Engineer: The target is a bacterial (2Fe-2S)-binding protein, with this sequence: MSWEAICLVSALPVNELQEFMTSDGALVIVMHNALDEIKVYQGLCPHQRRSLADGYLGNNLLTCAAHMWQFDLQNGKGVNGTDCNLASYPTKIDGDQLMIDASAVEANSLW

The starting minibinder is: SLAALRRLSRADLEDYLVLRRLNREVMEYARRIERDARSPAGPPSPAERERMYDELDRRVRVRGEARARVKEAYARNRGDPEVAAVLRDALNW

In silico complex, binder last:
């Protein structure tokens, strides 16, 4: 396990995506929802390498801006005919630091 | 490839064409959402925004159903690489 700080929890807007880069240069998206849950997923669409932060967020569904593949941000699963899921990152909170462990996470890609 | 499309059964061709159309229509609807959000007159109300996202979700679901039919057409046509490539392009749009 290799925990790294990604952002301050206090800096996360509620119900908005934020994009960050891991120490290894991978993009991640962070969602702090209204239930005070924090979800961290791969930042690039697994369909074609489009930034998911460019997407449309509504009804807890994230729609990729390139080809409108949809993901349920509660669990990262593809929905409505989407053929893939978002890889999720283990998280923990240390003080005000949101920590992730990217050491065992490989972003999903159909490429 | 027009030649590859001519080798599809009528049913498989129709499923392909429907998926192509739905891919474009979903994209166009999403661009409308984006445009309305940046309107000089101000963004849609919360209720209007919710209805627009519900409609987007419906359109993506219908496209997902069309994708399922084209996946079946792809399986039927795996023995013809040119035809399979055309169907795969619509699926990977």
């Amino acid at each position: 396990m290799s925990w790294e700080a990604i952002c301050l929890v206090s800096a996360l807007p509620v119900n908005e995506l934020q994009e960050f880069m891991t120490s290894d240069g991978a993009l991640v998206i962070v969602m702090h929802n209204a239930l005070d849950e924090i979800k961290v997923y791969q930042g690039l669409c697994p369909h074609q390498r489009r930034s998911l932060a460019d997407g449309y967020l509504g009804n807890n569904l994230l729609t990729c801006a390139a080809h409108m593949w949809q993901f349920d941000l509660q669990n990262g699963k593809g929905v409505n005919g989407t053929d893939c899921n978002l890889a999720s990152y283990p998280t923990k909170i240390d003080g005000d630091q949101l920590m992730i462990d990217a050491s065992a996470v490989e972003a999903n890609s159909l490429w | 490839s027009l030649a590859a499309l001519r080798r599809l059964s009528r049913a498989d061709l129709e499923d392909y064409l429907v998926l192509r159309r739905l891919n474009r229509e979903v994209m166009e609807y999403a661009r409308r959402i984006e445009r309305d959000a940046r309107s000089p007159a101000g963004p849609p109300s919360p209720a209007e925004r919710e209805r627009m996202y519900d409609e987007l979700d419906r359109r993506v679901r219908v496209r997902g159903e069309a994708r399922a039919r084209v996946k079946e057409a792809y399986a039927r046509n795996r023995g013809d690489p040119e035809v399979a490539a055309v169907l795969r392009d619509a699926l990977n749009w």

Analyst: All structures and changes in binding discussed here are computed, not measured.

Engineer: What does A30E do? Ala30, in the binder's second helix, rests against the target's Tyr56 and Met68.

Analyst: It is predicted to diminish binding, and the complex cannot be modelled reliably. A longer, charged side chain probably fits poorly against these largely nonpolar neighbours. The starting design remains our template, the design that mutations are made on and judged against.

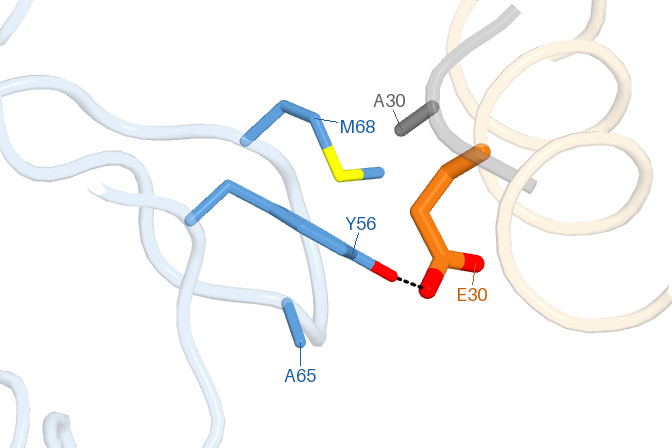
A30E near the target's Tyr56, Ala65 and Met68, with the old side chain gray, the new one orange and target residues blue. Only one of the repeated predictions is pictured each time, with dashes for its possible hydrogen bonds; some don't hold up in repeat predictions, and the text doesn't count them.

Engineer: And L56P, where the third helix's Leu56 touches the target's Thr63?

Analyst: That variant is far inferior by the score and has no dependable placement on the target. Proline lacks the backbone NH a helix needs, so it may distort the helix as well as remove leucine's packing.

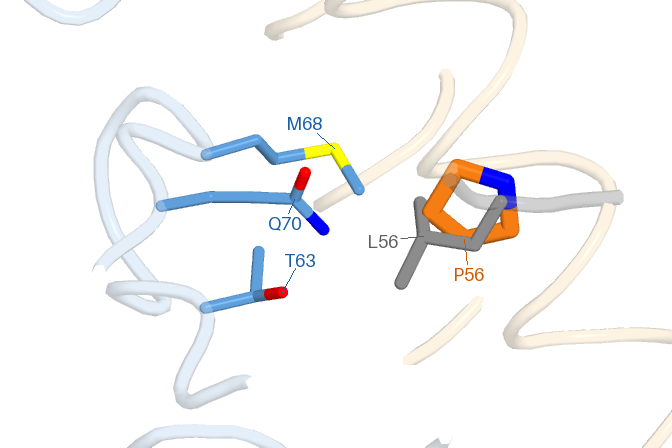
L56P with the target's Thr63, Met68 and Gln70.

Engineer: The binder's Asp57 hydrogen-bonds to the target's Gln70. How does D57N fare?

Analyst: It is predicted to bind more tightly and becomes the template. Asn57 keeps that bond and adds contact with the target's Leu61, although the binder's Trp93 leaves the target's His67. A neutral amide is plausibly easier to bury beside leucine than a carboxylate.

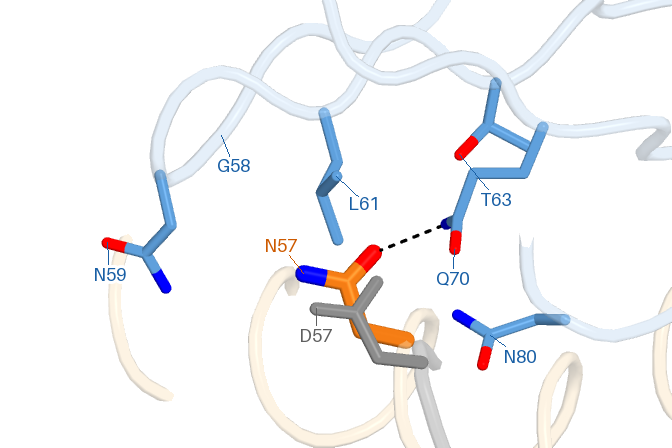
D57N among the target's Gly58, Asn59, Leu61, Thr63, Gln70 and Asn80.

Engineer: What about Y53R? The binder's Tyr53 lies along the target strand at Tyr56, Leu57 and Gly58.

Analyst: It is predicted to be very harmful. Of those residues, Arg53 reaches only Tyr56, while the binder's Trp93 regains the target's His67. This uncharged stretch probably offers little compensation for partly burying a positive charge.

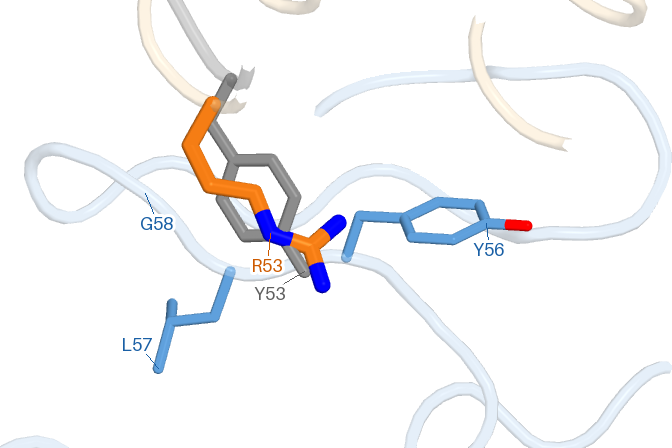
Y53R beside the target's Tyr56, Leu57 and Gly58.

Engineer: N57Q lengthens the binder amide that meets the target's Leu61 and Gln70. What follows?

Analyst: Predicted binding falls sharply, and the docking becomes uncertain. The chemistry is nearly identical, which suggests there is no room for the extra methylene.

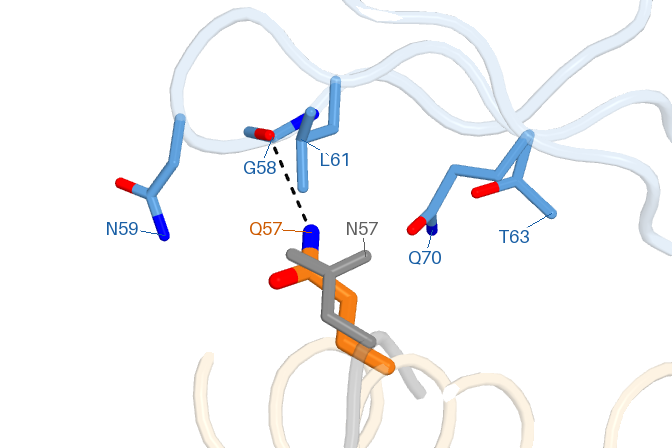
N57Q with the target's Gly58, Asn59, Leu61, Thr63 and Gln70.

Engineer: How about D54H, at the binder aspartate that hydrogen-bonds to the target's Asn59?

Analyst: The variant is inferior by the score. His54 still bonds to Asn59, so the contacts leave the drop unexplained. Aspartate may simply be the better acceptor here.

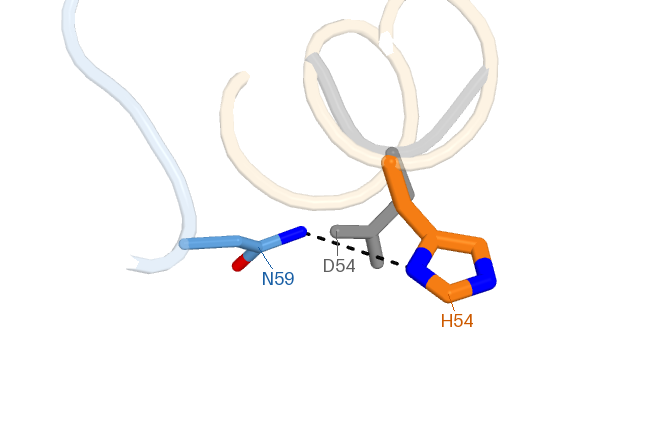
D54H next to the target's Asn59.

Engineer: In this template, the binder's Leu56 touches the target's Tyr56 and Thr63. What happens with L56S?

Analyst: It is predicted to bind much more weakly, with no trustworthy model of the complex. Serine is small and polar, so it presumably leaves a gap. Together with the proline result, this suggests that leucine's nonpolar bulk matters.

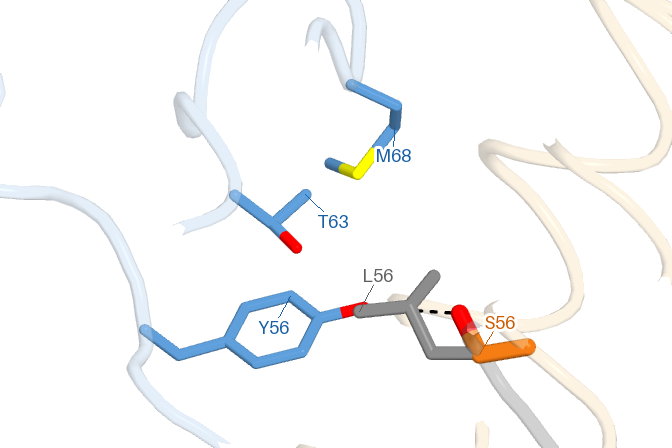
L56S facing the target's Tyr56, Thr63 and Met68.

Engineer: Take Y53I and W93Y together. The binder's Tyr53 covers the target's Tyr56, Leu57 and Gly58, and its terminal Trp93 makes a backbone hydrogen bond to the target's Trp69.

Analyst: The pair is predicted to boost binding, and both mutations enter the template. Ile53 touches only Tyr56, while Tyr93 keeps the Trp69 bond and adds a backbone bond to the target's His47. The binder's Met27 and Leu56 also gain the target's His67 and Met68, respectively. Neither mutation can be credited alone. Still, isoleucine gives up the same contacts as arginine did, hinting that arginine's trouble was its charge.

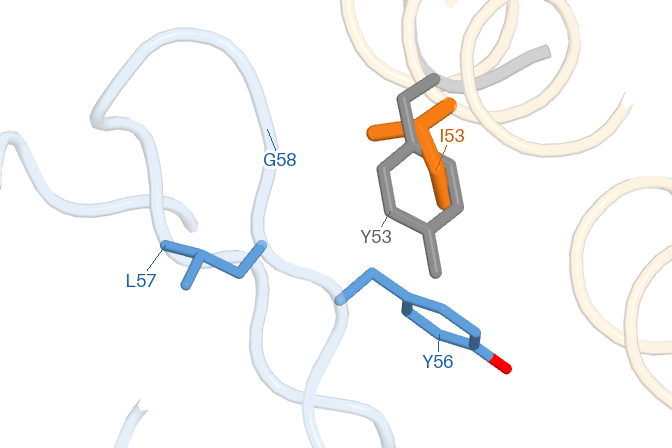
Y53I beside the target's Tyr56, Leu57 and Gly58.

Engineer: What of L56N with R67Q? The binder's Leu56 sits against the target's Tyr56, Thr63 and Met68. Its Arg67 contacts the target's Gly81, bonds to that backbone and forms a salt bridge with Asp83.

Analyst: Together they are predicted to be harmful. Asn56 only grazes leucine's partners, and Gln67 retains just the Gly81 packing. The binder's Ala30 and Arg63 also lose packing against the target's Tyr56 and Met68, respectively. Either mutation could be responsible.

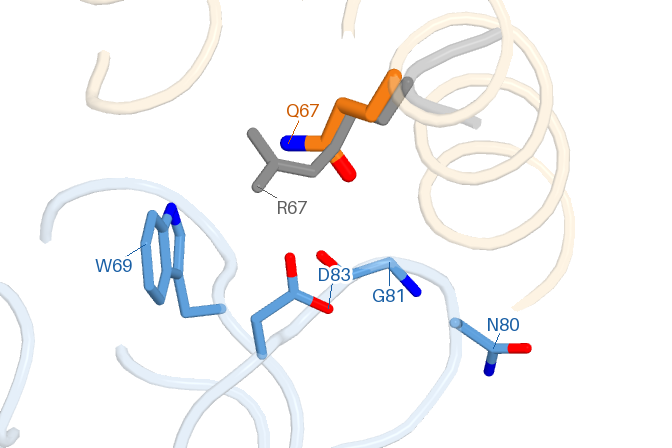
R67Q near the target's Trp69, Asn80, Gly81 and Asp83.

Engineer: The second helix's Val26 leans on the target's Met68. How does V26M compare?

Analyst: It is predicted to bind more weakly. Met26 still touches Met68, but the binder's Met27 and Ala30 no longer do, and Ala30 also loses the target's Tyr56. The longer side chain may prop the helix away.

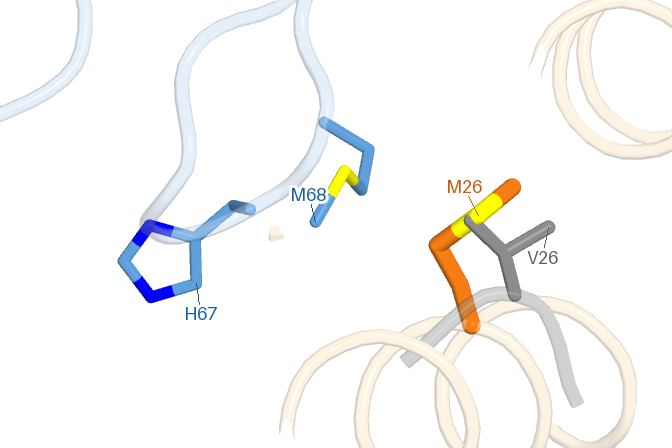
V26M by the target's His67 and Met68.

Engineer: And V60A, at the binder valine resting on the target's Gln70?

Analyst: By the score, it is far inferior. Ala60 still reaches Gln70, but the binder's Leu56 loses the target's Met68. Valine's branches probably fill space that keeps the neighbouring packing snug.

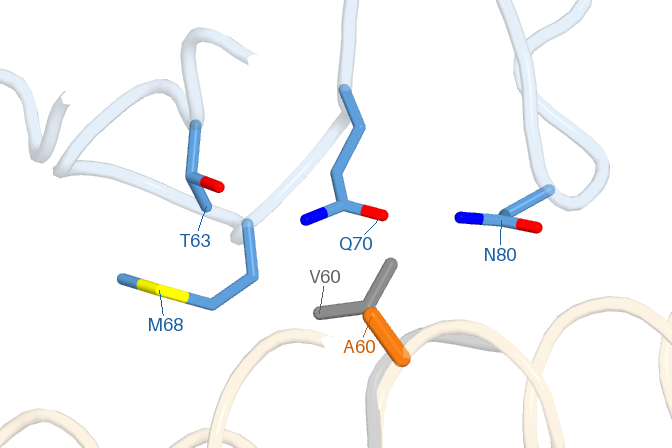
V60A with the target's Thr63, Met68, Gln70 and Asn80.

Engineer: What does I33F do where the binder's Ile33 meets the target's Tyr56?

Analyst: It is predicted to diminish binding. Phe33 touches Tyr56, but the binder's Ala30, Glu34 and Ile53 all lose that contact, with Ile53 picking up the target's Gly58 instead. One large ring seems to crowd out the smaller groups around the tyrosine.

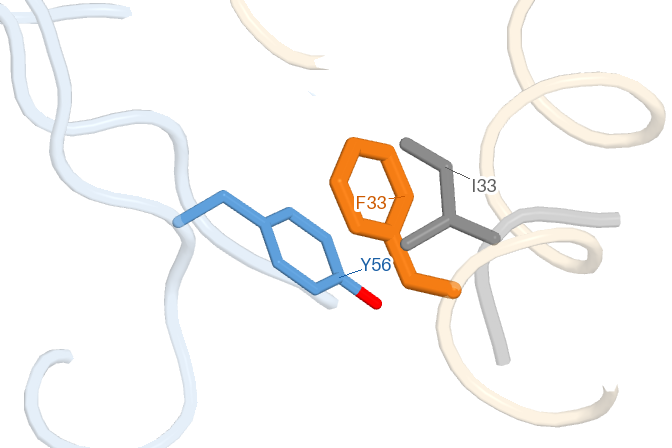
I33F against the target's Tyr56.

Engineer: Consider R49L plus R63P. The binder's Arg49 just brushes the target's Tyr56, while its Arg63 lies against the target's Met68 and hydrogen-bonds to the backbone there and at His67.

Analyst: The combination is predicted to be very harmful, and no convincing bound arrangement emerges. Proline is the likelier cause, since it cannot make arginine's bonds and disrupts helices, but the two effects are not separated.

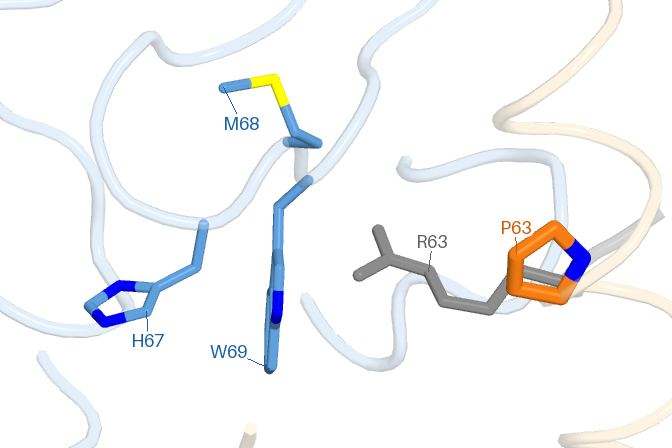
R63P near the target's His67, Met68 and Trp69.

Engineer: How does R67H fare? The binder's Arg67 has its packing and hydrogen bond at the target's Gly81, plus the Asp83 salt bridge.

Analyst: It is superior by the score and joins the template. The binder's new His67 keeps both Gly81 interactions and hydrogen-bonds to Asp83. Its Lys71 gains packing against Asp83, and its Ile53 shifts from the target's Tyr56 to Leu57. A compact ring may satisfy this loop while giving up less flexibility than arginine.

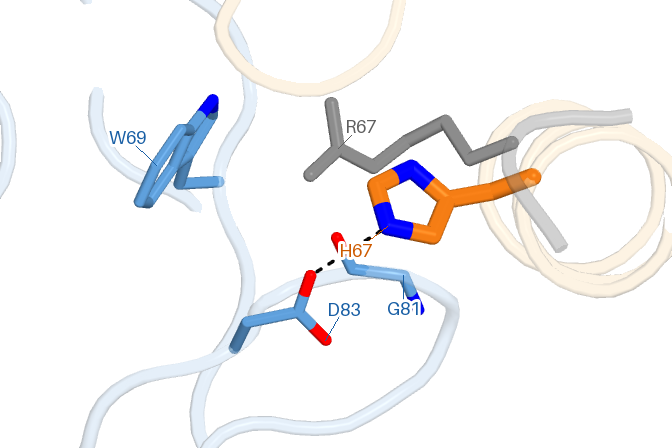
R67H with the target's Trp69, Gly81 and Asp83.

Engineer: What about N23L? Asn23, in the binder's second helix, has no consistent contact with the target.

Analyst: It is predicted to be helpful, so we carry it forward. Leu23 has no consistent contact either, but the binder's Tyr93 now settles against the target's His67. The effect is probably indirect, perhaps through leucine steadying the helix or the binder's own packing.

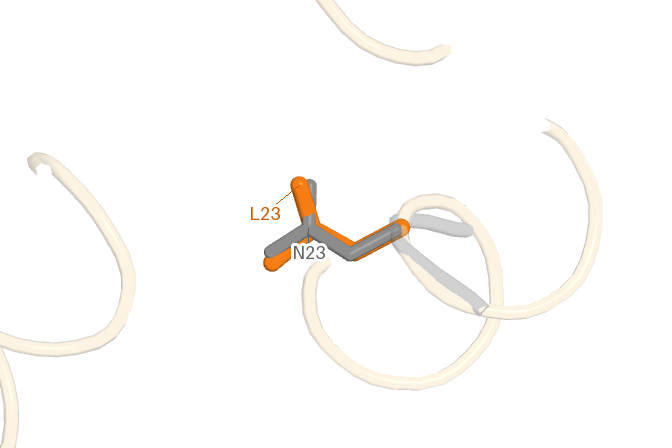
N23L, with no target residue close enough to be drawn.

Engineer: The fourth helix's Asn92 bonds through its backbone to the target's His47. What comes of N92L?

Analyst: It is predicted to be harmless but no improvement, so the template keeps asparagine. Leu92 makes the same bond, as expected for an interaction that does not use the side chain.

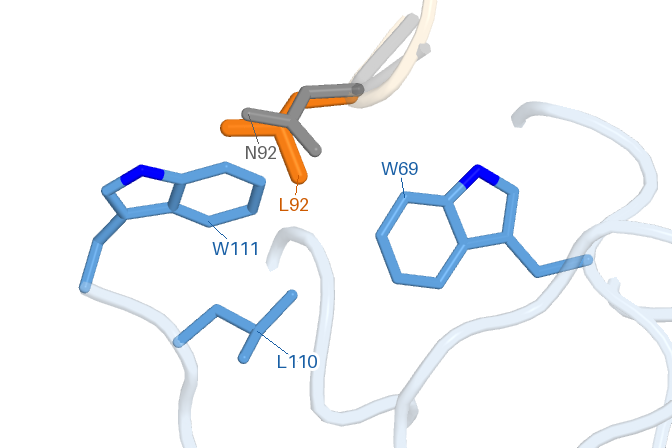
N92L near the target's Trp69, Leu110 and Trp111.

Engineer: And M27W, where the binder's Met27 touches the target's His67 and Met68?

Analyst: Predicted binding is about the same, and methionine stays. Trp27 keeps only Met68, which the binder's Leu56 loses. Meanwhile, the binder's Ala30 regains the target's Tyr56, and its Arg31 bonds to the backbone of the target's Ala65. The gains and losses seem to cancel.

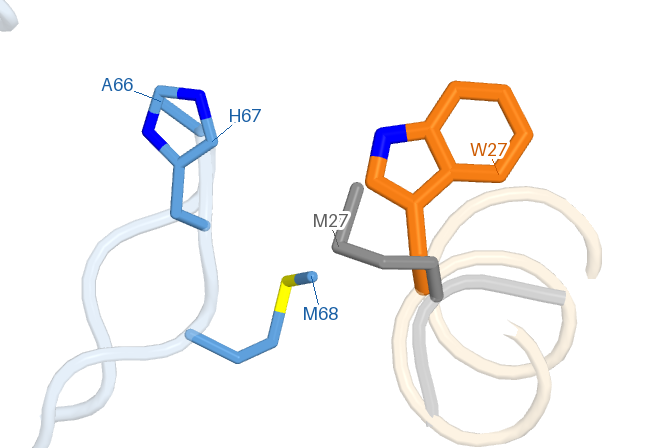
M27W beside the target's Ala66, His67 and Met68.

Engineer: The binder's Tyr93 rests on the target's His67 and makes a backbone bond to Trp69. What does Y93F do?

Analyst: The variant is about level by the score and is not adopted. Phe93 preserves both interactions, suggesting that the hydroxyl contributes little.

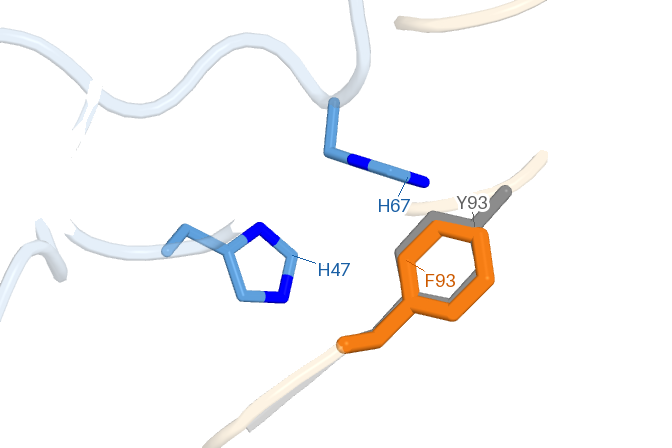
Y93F with the target's His47 and His67.

Engineer: How about H67S, at the binder histidine that engages the target's Gly81 and Asp83?

Analyst: It is predicted to bind more weakly. Serine hardly reaches Gly81 and loses both hydrogen bonds. It is probably too short to span a gap that histidine and arginine both bridge.

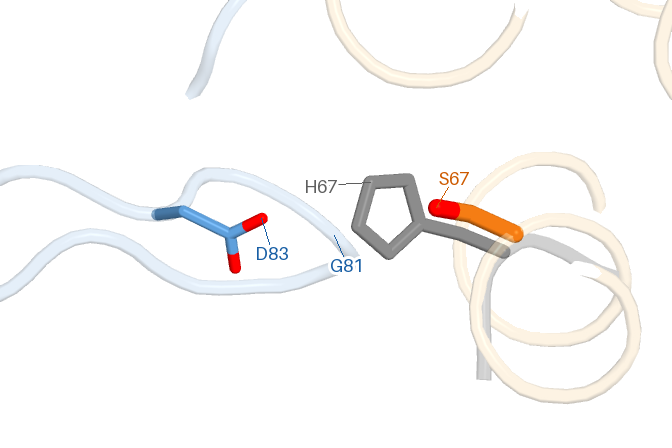
H67S opposite the target's Gly81 and Asp83.

Engineer: Which design comes out best overall?

Analyst: The one carrying N23L, Y53I, D57N, R67H and W93Y. It is predicted to bind far more tightly than the start, with a confidently modelled interface. Its sequence is: SLAALRRLSRADLEDYLVLRRLLREVMEYARRIERDARSPAGPPSPAERERMIDELNRRVRVRGEAHARVKEAYARNRGDPEVAAVLRDALNY

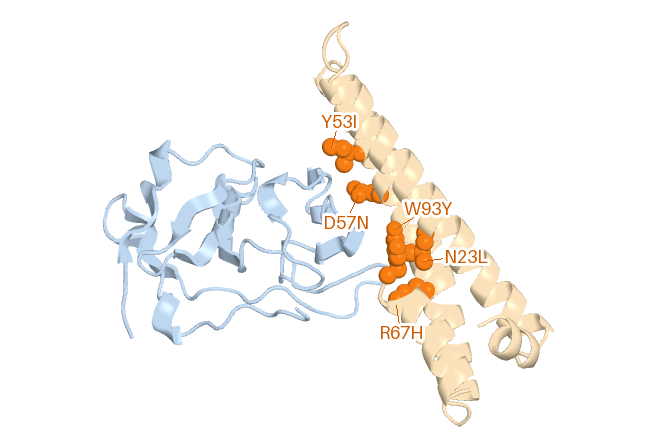
The whole final complex, with the target pale blue, the binder pale orange and side chains that differ from the start as orange spheres.

Engineer: So what does this target want from a binder?

Analyst: The predictions favor closely fitted nonpolar side chains around the target's Tyr56, Thr63, Met68 and Gln70. The binder supplies them with Val26, Ala30, Ile33, Leu56 and Val60, alongside Ile53 at the target's Leu57 and the more tolerant position 27.

They also favor polar groups of the right reach. The binder's Asn57 meets the target's Gln70 and Gly58 backbone, Asp54 meets Asn59, and Arg63 meets the backbone of His67 and Met68. At the target's Gly81 and Asp83, binder histidine is preferred at 67, with Lys71 providing a salt bridge. The binder's tail bonds through its backbone, with either tyrosine or phenylalanine at 93, and leucine is favored at 23, away from the target.

In the binder, the predictions argue against proline in the third helix, glutamate at 30 and arginine at 53. They also disfavor enlarging residues 26, 33 or 57, and shrinking 56 or 67 to serine or 60 to alanine.